# Interface mutations in a nanobody designed against LicR_1

The target is the bacterial protein LicR_1.

Target sequence: MLDKYFDASHFRIVEGEIDQQTLFKTLCDQLHEEGFVDAAFLDSVIEREAIVSTLLGDGIALPHALGLLAKKTVVYTVLAPQGIAWGDETAHVIFLLAISKSEYEEAMTIYDIFVTFLRETRHDAPLRMSEFYAI

Starting nanobody, numbered sequentially along the chain: QLQLVETGGGLVKPGGSLRLSCVVSGFPLLLYIMAWVRQAPGKELEWVSSINQQDVATYYEDSVKGRFTISTDNAKNTLYLQMSSLKPEDTAVYYCARAAYYDPSGEYSHWGQGTQVTVSS

Predicted complex (target, then binder):
């Protein structure tokens, strides 16, 4: 089920300015406190993004750690209507991926369906994500 | 619908070069281990190269190291294989494939239709 890895406690709308590293710290600190990841996860996400951007081109970014470092799998979704600087580009939908090795195939199958749907309706993405998480 | 579509094959003389492309739709290429796998006439499938973009790592079968380069363009959701110093032994159908697991030389869950590469005088 989609709600296994996507839930309302891991969803944010960022309507003001925030930089990428502050965003990563905010999300990863929450995931660390909740037991999804350990303290090394944040630095790994920063390092991975710095090697080569995870921006897909439609304003969708998929930041993640080097390797499958999560203890438990979760996807943290961020909508940024005004955008967050992402190198020389701008991200508007961010999926921070915390994937454990034991859950890889199931998590990726569910994620494929969700991300493909959002890319097909991308100008409606904020509305669709709000409806998805509205409970 | 998931699709992997290979192009760029053809006839080339020994020592020549080709670049294969695999346009992927239905999943973000960045998240998966992707591979090139080939089959020569009458032979079994042979793994050629893999890329793991999550770990930023590439892998090559020994006979193609230094001659072949695997790469991606994530904005176009496209996988590439640059082949140089081609030999008659490289003659095969080349397939683009998505790994089923987090294993660079494991099983594959999705395949393209393949593109023919022929290296002949």
């Amino acid at each position: 089920m989609l709600d296994k890895y996507f839930d309302a406690s891991h969803f944010r709308i960022v309507e003001g300015e925030i930089d990428q590293q502050t965003l990563f710290k905010t999300l990863c600190d929450q995931l660390h406190e909740e037991g999804f990841v350990d303290a090394a996860f944040l630095d790994s996400v920063i390092e991975r993004e710095a090697i080569v951007s995870t921006l897909l081109g439609d304003g969708i970014a998929l930041p993640h750690a080097l390797g499958l470092l999560a203890k438990k799998t979760v996807v943290y979704t961020v909508l940024a209507p005004q955008g967050i600087a992402w190198g020389d580009e701008t991200a508007h939908v961010i999926f921070l991926l915390a994937i454990s090795k034991s859950e890889y195939e199931e998590a990726m199958t569910i994620y494929d369906i969700f991300v493909t749907f959002l890319r097909e309706t991308r100008h409606d993405a904020p509305l669709r994500m709000s409806e998805f998480y509205a409970i | 619908q998931l699709q992997l579509v290979e192009t760029g094959g053809g006839l080339v003389k020994p020592g020549g070069s080709l670049r294969l492309s695999c346009v992927v739709s239905g999943f973000p290429l960045l998240l998966y281990i992707m591979a090139w796998v080939r089959q020569a006439p009458g032979k079994e499938l042979e793994w050629v190269s893999s890329i793991n973009q999550q770990d930023v790592a590439t892998y090559y079968e020994d006979s193609v190291k230094g001659r072949f380069t695997i790469s991606t363009d994530n904005a176009k959701n496209t996988l590439y294989l640059q082949m140089s110093s081609l030999k008659p032994e490289d003659t095969a159908v080349y397939y683009c494939a998505r790994a089923a697991y987090y294993d660079p030389s494991g099983e594959y869950s999705h395949w393209g239709q393949g593109t023919q590469v022929t290296v002949s005088s």

All structures and effects on binding described here are computational predictions, not measurements.

## Aromatic and polar contacts of the binding loops

The first variant is Tyr32Gln/Tyr101Trp/Tyr102Phe. In the binder's CDR1, Tyr32 lies against target Met108 and Asp112, hydrogen bonding to Asp112 and the Met108 backbone. In CDR3, Tyr101 rests on target Glu105, and Tyr102 on target Leu68 and Tyr104.

Computed binding goes down, so the starting design remains the incumbent, the best design so far. The variant cannot be placed reliably on the target. Loss of the Tyr32 ring or the Tyr102 hydroxyl may matter, as may extra bulk at position 101, but these effects cannot be separated.

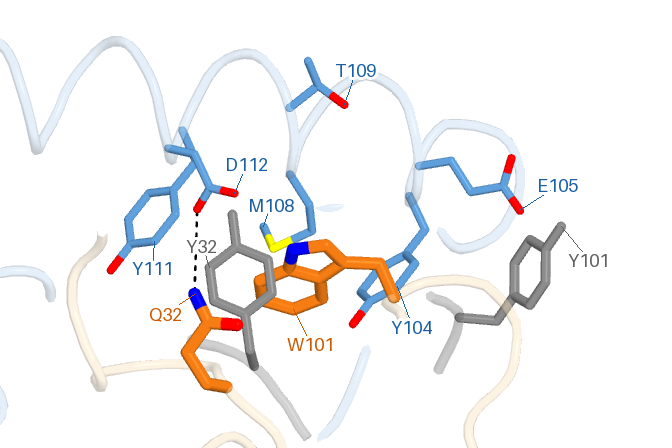
Tyr32Gln and Tyr101Trp near target Glu105, Met108 and Asp112, with old side chains in gray, new ones in orange and target residues in blue. Throughout, dashed lines are the polar contacts of just the one model drawn; the text follows the consensus of the predictions, so the two can differ.

Asp55Arg/Tyr102Phe reverses the charge of a CDR2 residue that hydrogen bonds to the backbone of target Gly67, and removes the hydroxyl from the ring lying on target Leu68 and Tyr104. The pair is predicted to impair binding severely, and no dependable bound structure emerges. Arginine cannot accept a hydrogen bond as aspartate does, which offers one explanation, although either mutation could be responsible.

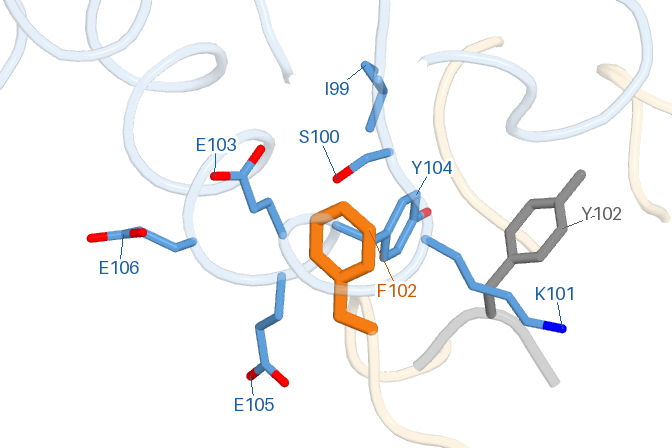
Tyr102Phe, superimposed on the earlier design's pose, near target Lys101, Glu103, Tyr104 and Glu105.

In Phe27Trp/Tyr32Pro, both mutations fall in CDR1. Phe27 only grazes target Asp112, whereas Tyr32 packs and hydrogen bonds along the target helix carrying Met108 and Asp112. The calculation strongly disfavors this variant and leaves its placement uncertain. Proline cannot reproduce the tyrosine's hydrogen bonds and may distort the loop, while the larger tryptophan could add strain.

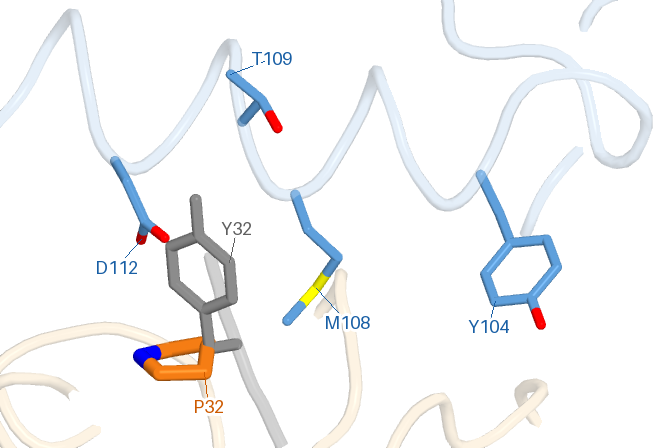
Tyr32Pro beside target Tyr104, Met108, Thr109 and Asp112.

## CDR1 and CDR3 along the target helix

Gly26Ala/Pro28Ile/Tyr101Met alters both loops. The backbone of binder Gly26 hydrogen bonds to target Thr116, Pro28 sits against target Leu56 and Leu62, and Tyr101 leans on target Glu105. Together the mutations are expected to enhance affinity, and the variant becomes the incumbent.

Ile28 now packs against target Leu56 and Val115, and its backbone hydrogen bonds to target Asp112. Ala26 and Met101 make only glancing contact. Binder Val56 gains contact with target Val52, while binder Leu31 and Tyr32 lose their packing on target Leu97 and Met108, respectively. The salt bridge from binder Arg98 to target Asp112 also disappears. Isoleucine plausibly helps by offering a branched nonpolar side chain and the backbone NH that proline lacks, but its contribution is not isolated.

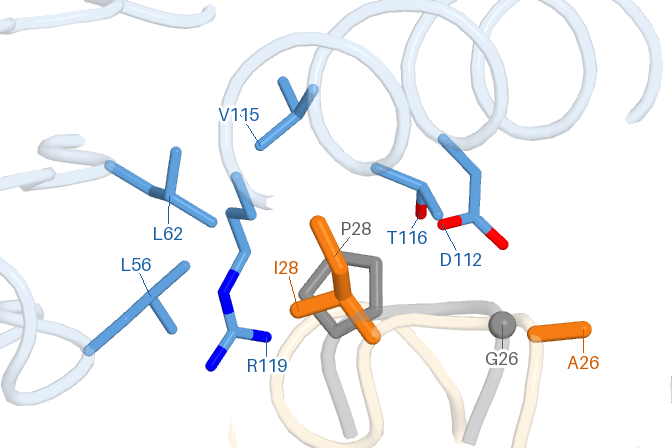
Pro28Ile and Gly26Ala with target Leu56, Leu62, Asp112, Val115 and Thr116.

Ile28Lys puts a positive charge in place of the side chain that touches target Leu56 and Val115. This mutation is predicted to impair binding, and isoleucine is retained. Lysine keeps the backbone hydrogen bond to target Asp112 and packs against that residue, but it gives up both nonpolar partners and comes close to the positive target Arg119. Lost hydrophobic contact and charge repulsion probably outweigh the additional contacts that binder Tyr32 and Ile33 make with the helix.

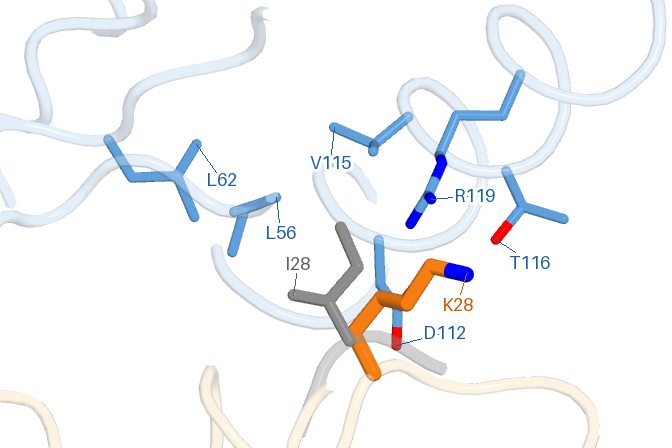
Ile28Lys among target Leu56, Asp112, Val115 and Arg119.

Leu30Val/Met101Gly trims two binder side chains. In the incumbent, Leu30 contacts target Thr54, Leu56 and Leu62, and Met101 scarcely reaches target Glu105. Computed binding goes up, and both mutations are carried forward.

Val30 only brushes target Leu56, and Gly101 is similarly peripheral to target Tyr104. Binder Gln54 gains a hydrogen bond to target His64, although Ile28 loses its packing on target Leu56 and Leu31 its backbone hydrogen bond to target Tyr104. These contacts do not readily explain the gain. Smaller residues may let the loops settle more comfortably.

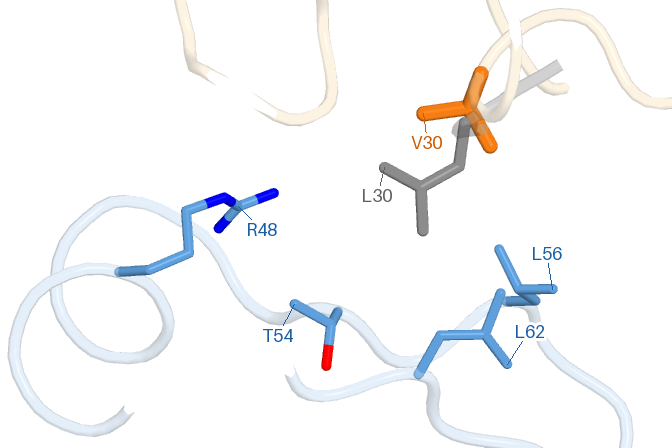
Leu30Val near target Arg48, Thr54, Leu56 and Leu62.

Ala100Lys lengthens a CDR3 residue that has only marginal contact with target Glu105. The mutation is favored by the calculation and joins the incumbent. Lys100 packs against Glu105, suggesting that the longer chain spans a gap that alanine leaves open. Their opposite charges may also help, although no salt bridge is modelled.

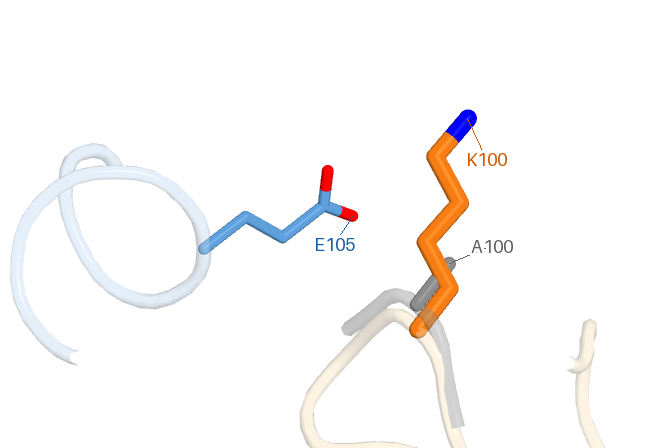
Ala100Lys next to target Glu105.

## Contacts around target His64, Gly67 and Glu105

Gln54Met/Asp55Thr/Lys100Ala changes two CDR2 residues and removes the lysine resting on target Glu105. Binder Gln54 packs and hydrogen bonds with target His64, and its backbone bonds to target Arg48 and His64. Its neighbor Asp55 hydrogen bonds to the backbone of target Gly67. The combination is expected to reduce affinity greatly and is not kept.

Met54 still lies on His64 and forms a backbone hydrogen bond with Gly67, but Thr55 only skims target Leu66 and Gly67, and Ala100 has no persistent partner. New contacts from binder Leu31 and Asn74 do not compensate. Reverting position 100 probably accounts for part of the loss, and the altered CDR2 hydrogen bonding may add to it.

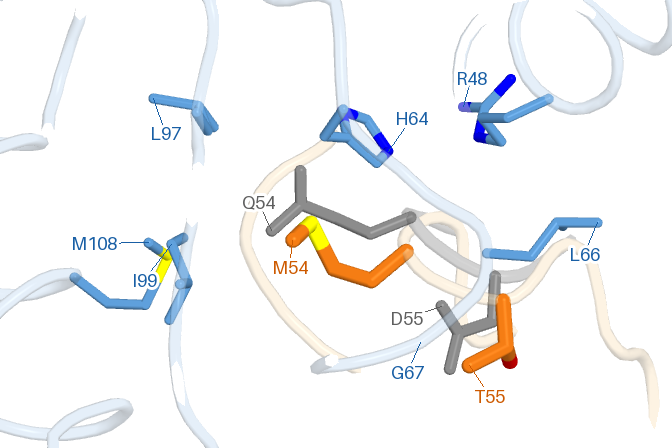
Gln54Met and Asp55Thr with target Arg48, His64, Leu66 and Gly67.

With Lys100Asn, a shorter, neutral side chain replaces the lysine on target Glu105. Computed binding goes down, so lysine stays. Asn100 makes only light contact with target Glu105 and Met108. CDR1 contacts also shift: Tyr32 packs on target Met108 and Tyr111 instead of Asp112, and Leu31 loses its packing on Met108 and Asp112. As with alanine, the result suggests that position 100 benefits from length, positive charge or both.

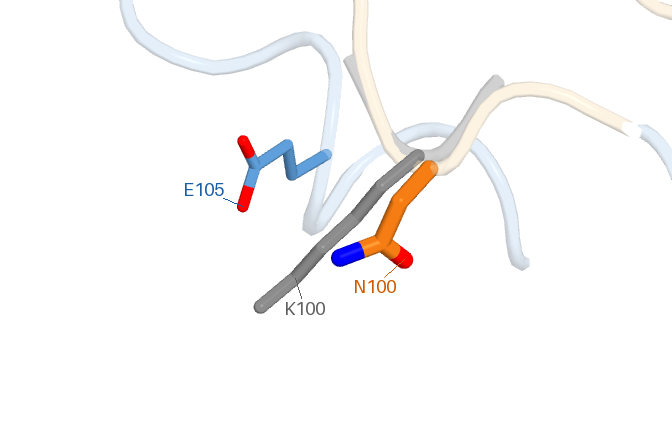
Lys100Asn next to target Glu105.

## Loop contacts with the target's two helices

Phe27His/Val56Asp makes two nonpolar binder positions more polar. Phe27 lies at the fringe of target Asp112, and Val56 in CDR2 packs against target Arg48 and Ile51. The calculation strongly disfavors the pair and finds no convincing bound arrangement. Aspartate might pair with Arg48 in principle, but it is probably a poor partner for Ile51. Histidine could separately disturb the shape of CDR1.

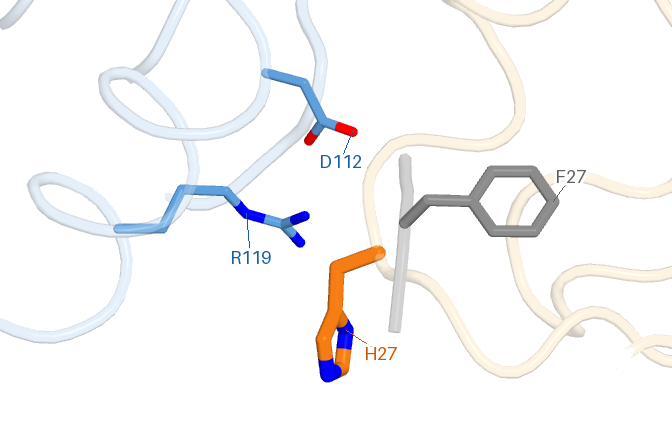
Phe27His, superimposed on the earlier design's pose, near target Asp112 and Arg119.

Phe27Val/Tyr32Arg/Tyr102Leu replaces three aromatic residues of the binder. Phe27 hardly meets target Asp112, Tyr32 packs and hydrogen bonds with it, and Tyr102 rests on target Leu68 and Tyr104. Computed binding falls sharply, and the complex is too uncertain for new contacts to be assigned. Any attraction between Arg32 and target Asp112 appears insufficient to offset the combined loss of the rings.

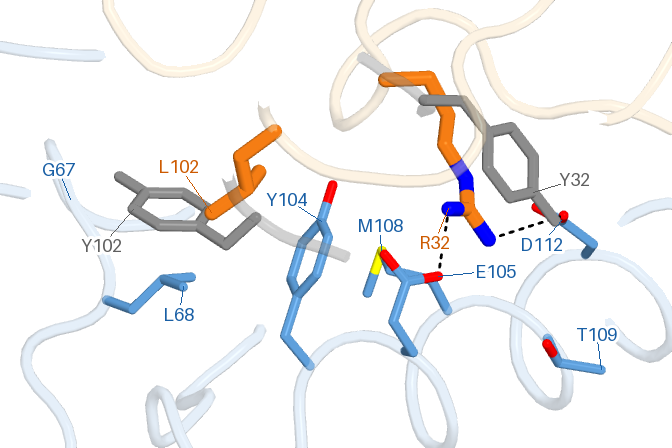
Tyr32Arg and Tyr102Leu with target Leu68, Tyr104, Met108 and Asp112.

Leu31Met/Ile33Met places methionine on either side of binder Tyr32. Leu31 nestles against target Met108, Tyr111 and Asp112, while Ile33 just reaches target Tyr104. A large reduction in affinity is expected, and the incumbent stands. Met31 keeps contact with Tyr111 and reaches target Leu62 but no longer packs on Met108 or Asp112; Met33 remains peripheral. Branched leucine may fit the helix better than flexible methionine, although an effect of position 33 on loop structure cannot be excluded.

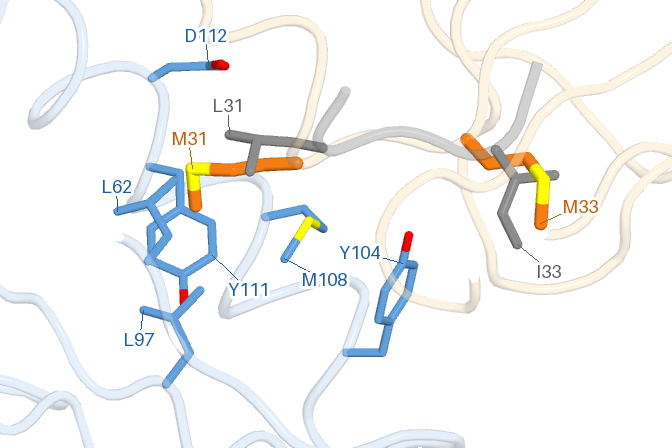
Leu31Met and Ile33Met near target Leu62, Tyr104, Met108, Tyr111 and Asp112.

Gln53Asp introduces a negative charge at a CDR2 residue whose backbone hydrogen bonds to target Arg48. The change is predicted to impair binding, and glutamine is kept. The backbone bond persists, so the contacts leave this result unexplained. Placing an acid near a target arginine is evidently no guarantee of a computed gain.

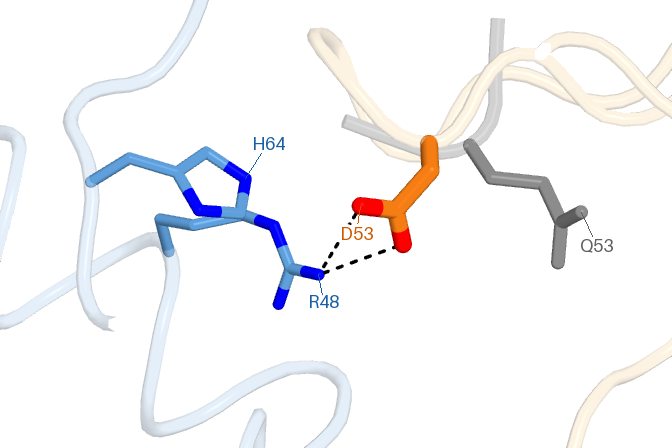
Gln53Asp beside target Arg48 and His64.

Val56Ile/Tyr102Phe adds a carbon to the binder side chain on target Arg48 and Ile51, and takes the hydroxyl from the one on target Leu68 and Tyr104. This variant is heavily disfavored by the calculation, which yields no trustworthy binding geometry. Crowding at position 56 and the missing hydroxyl are both possible causes.

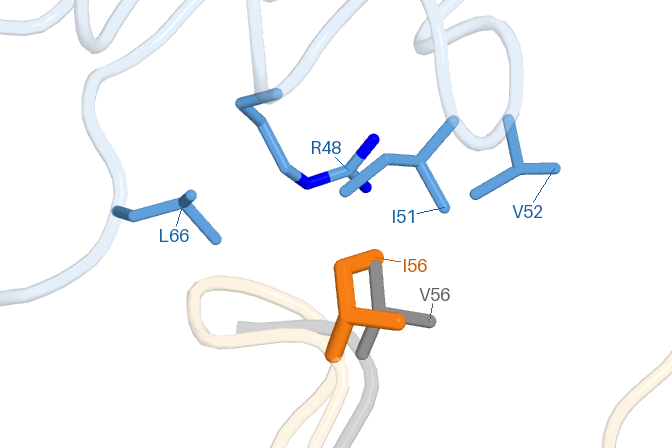
Val56Ile among target Arg48, Ile51, Val52 and Leu66.

Tyr102Phe on its own changes only the hydroxyl of the CDR3 ring that contacts target Leu68 and Tyr104. Computed binding drops steeply, and the incumbent is unchanged. Phe102 still packs on Tyr104 but loses Leu68. Binder Lys100 also loses its packing on target Glu105, while Val56 gains contact with target Val52.

The hydroxyl may help seat the ring and its loop, although no hydrogen bond to the target is modelled for it. Its absence could contribute to the losses in the earlier variants containing Phe102. The milder penalty for Tyr32Gln/Tyr101Trp/Tyr102Phe suggests that the cost depends on the surrounding sequence.

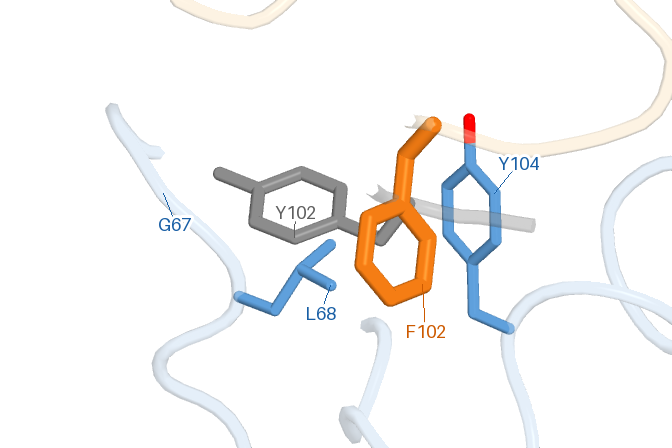
Tyr102Phe with target Gly67, Leu68 and Tyr104.

## The interface as a whole

The best design overall is the incumbent established by Ala100Lys. It differs from the start by Gly26Ala/Pro28Ile/Leu30Val/Ala100Lys/Tyr101Gly and is predicted to bind far better.

Final sequence: QLQLVETGGGLVKPGGSLRLSCVVSAFILVLYIMAWVRQAPGKELEWVSSINQQDVATYYEDSVKGRFTISTDNAKNTLYLQMSSLKPEDTAVYYCARAKGYDPSGEYSHWGQGTQVTVSS

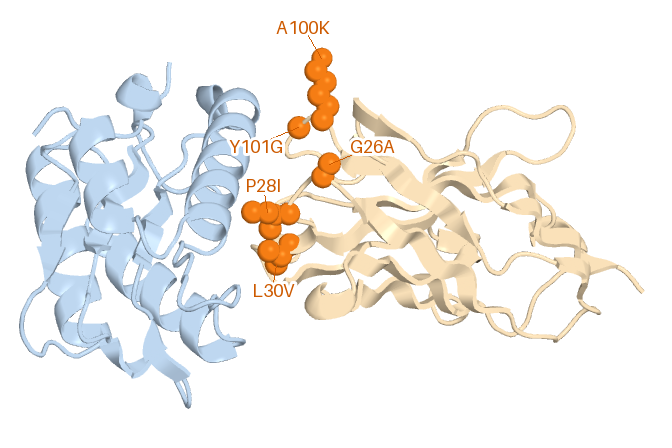
The final complex, with the target in pale blue, the binder in pale orange and side chains that differ from the start as orange spheres.

In CDR1, the predictions favor nonpolar packing along the target helix: isoleucine at binder position 28, which in the final complex meets target Leu56, Asp112 and Val115, and leucine at 31 against target Met108, Tyr111 and Asp112. Tyrosine at 32 adds a hydrogen bond to target Asp112. In CDR2, the favored design keeps Gln53, Gln54 and Asp55, which hydrogen bond through backbone or side chain to target Arg48, His64 and Gly67, with Val56 resting on target Arg48 and Ile51. In CDR3, the predictions favor lysine at 100 beside target Glu105 and tyrosine at 102 on target Leu68 and Tyr104. Smaller residues at binder positions 30 and 101 are favored as a pair.

The clearest changes to avoid, each disfavored on its own, are removing the hydroxyl at binder position 102, placing lysine at 28 or aspartate at 53, and using a short neutral residue at 100. Replacements at 27, 31, 32, 33 and 54 to 56 are disfavored in combinations, so the predictions support keeping those residues without establishing how much each contributes.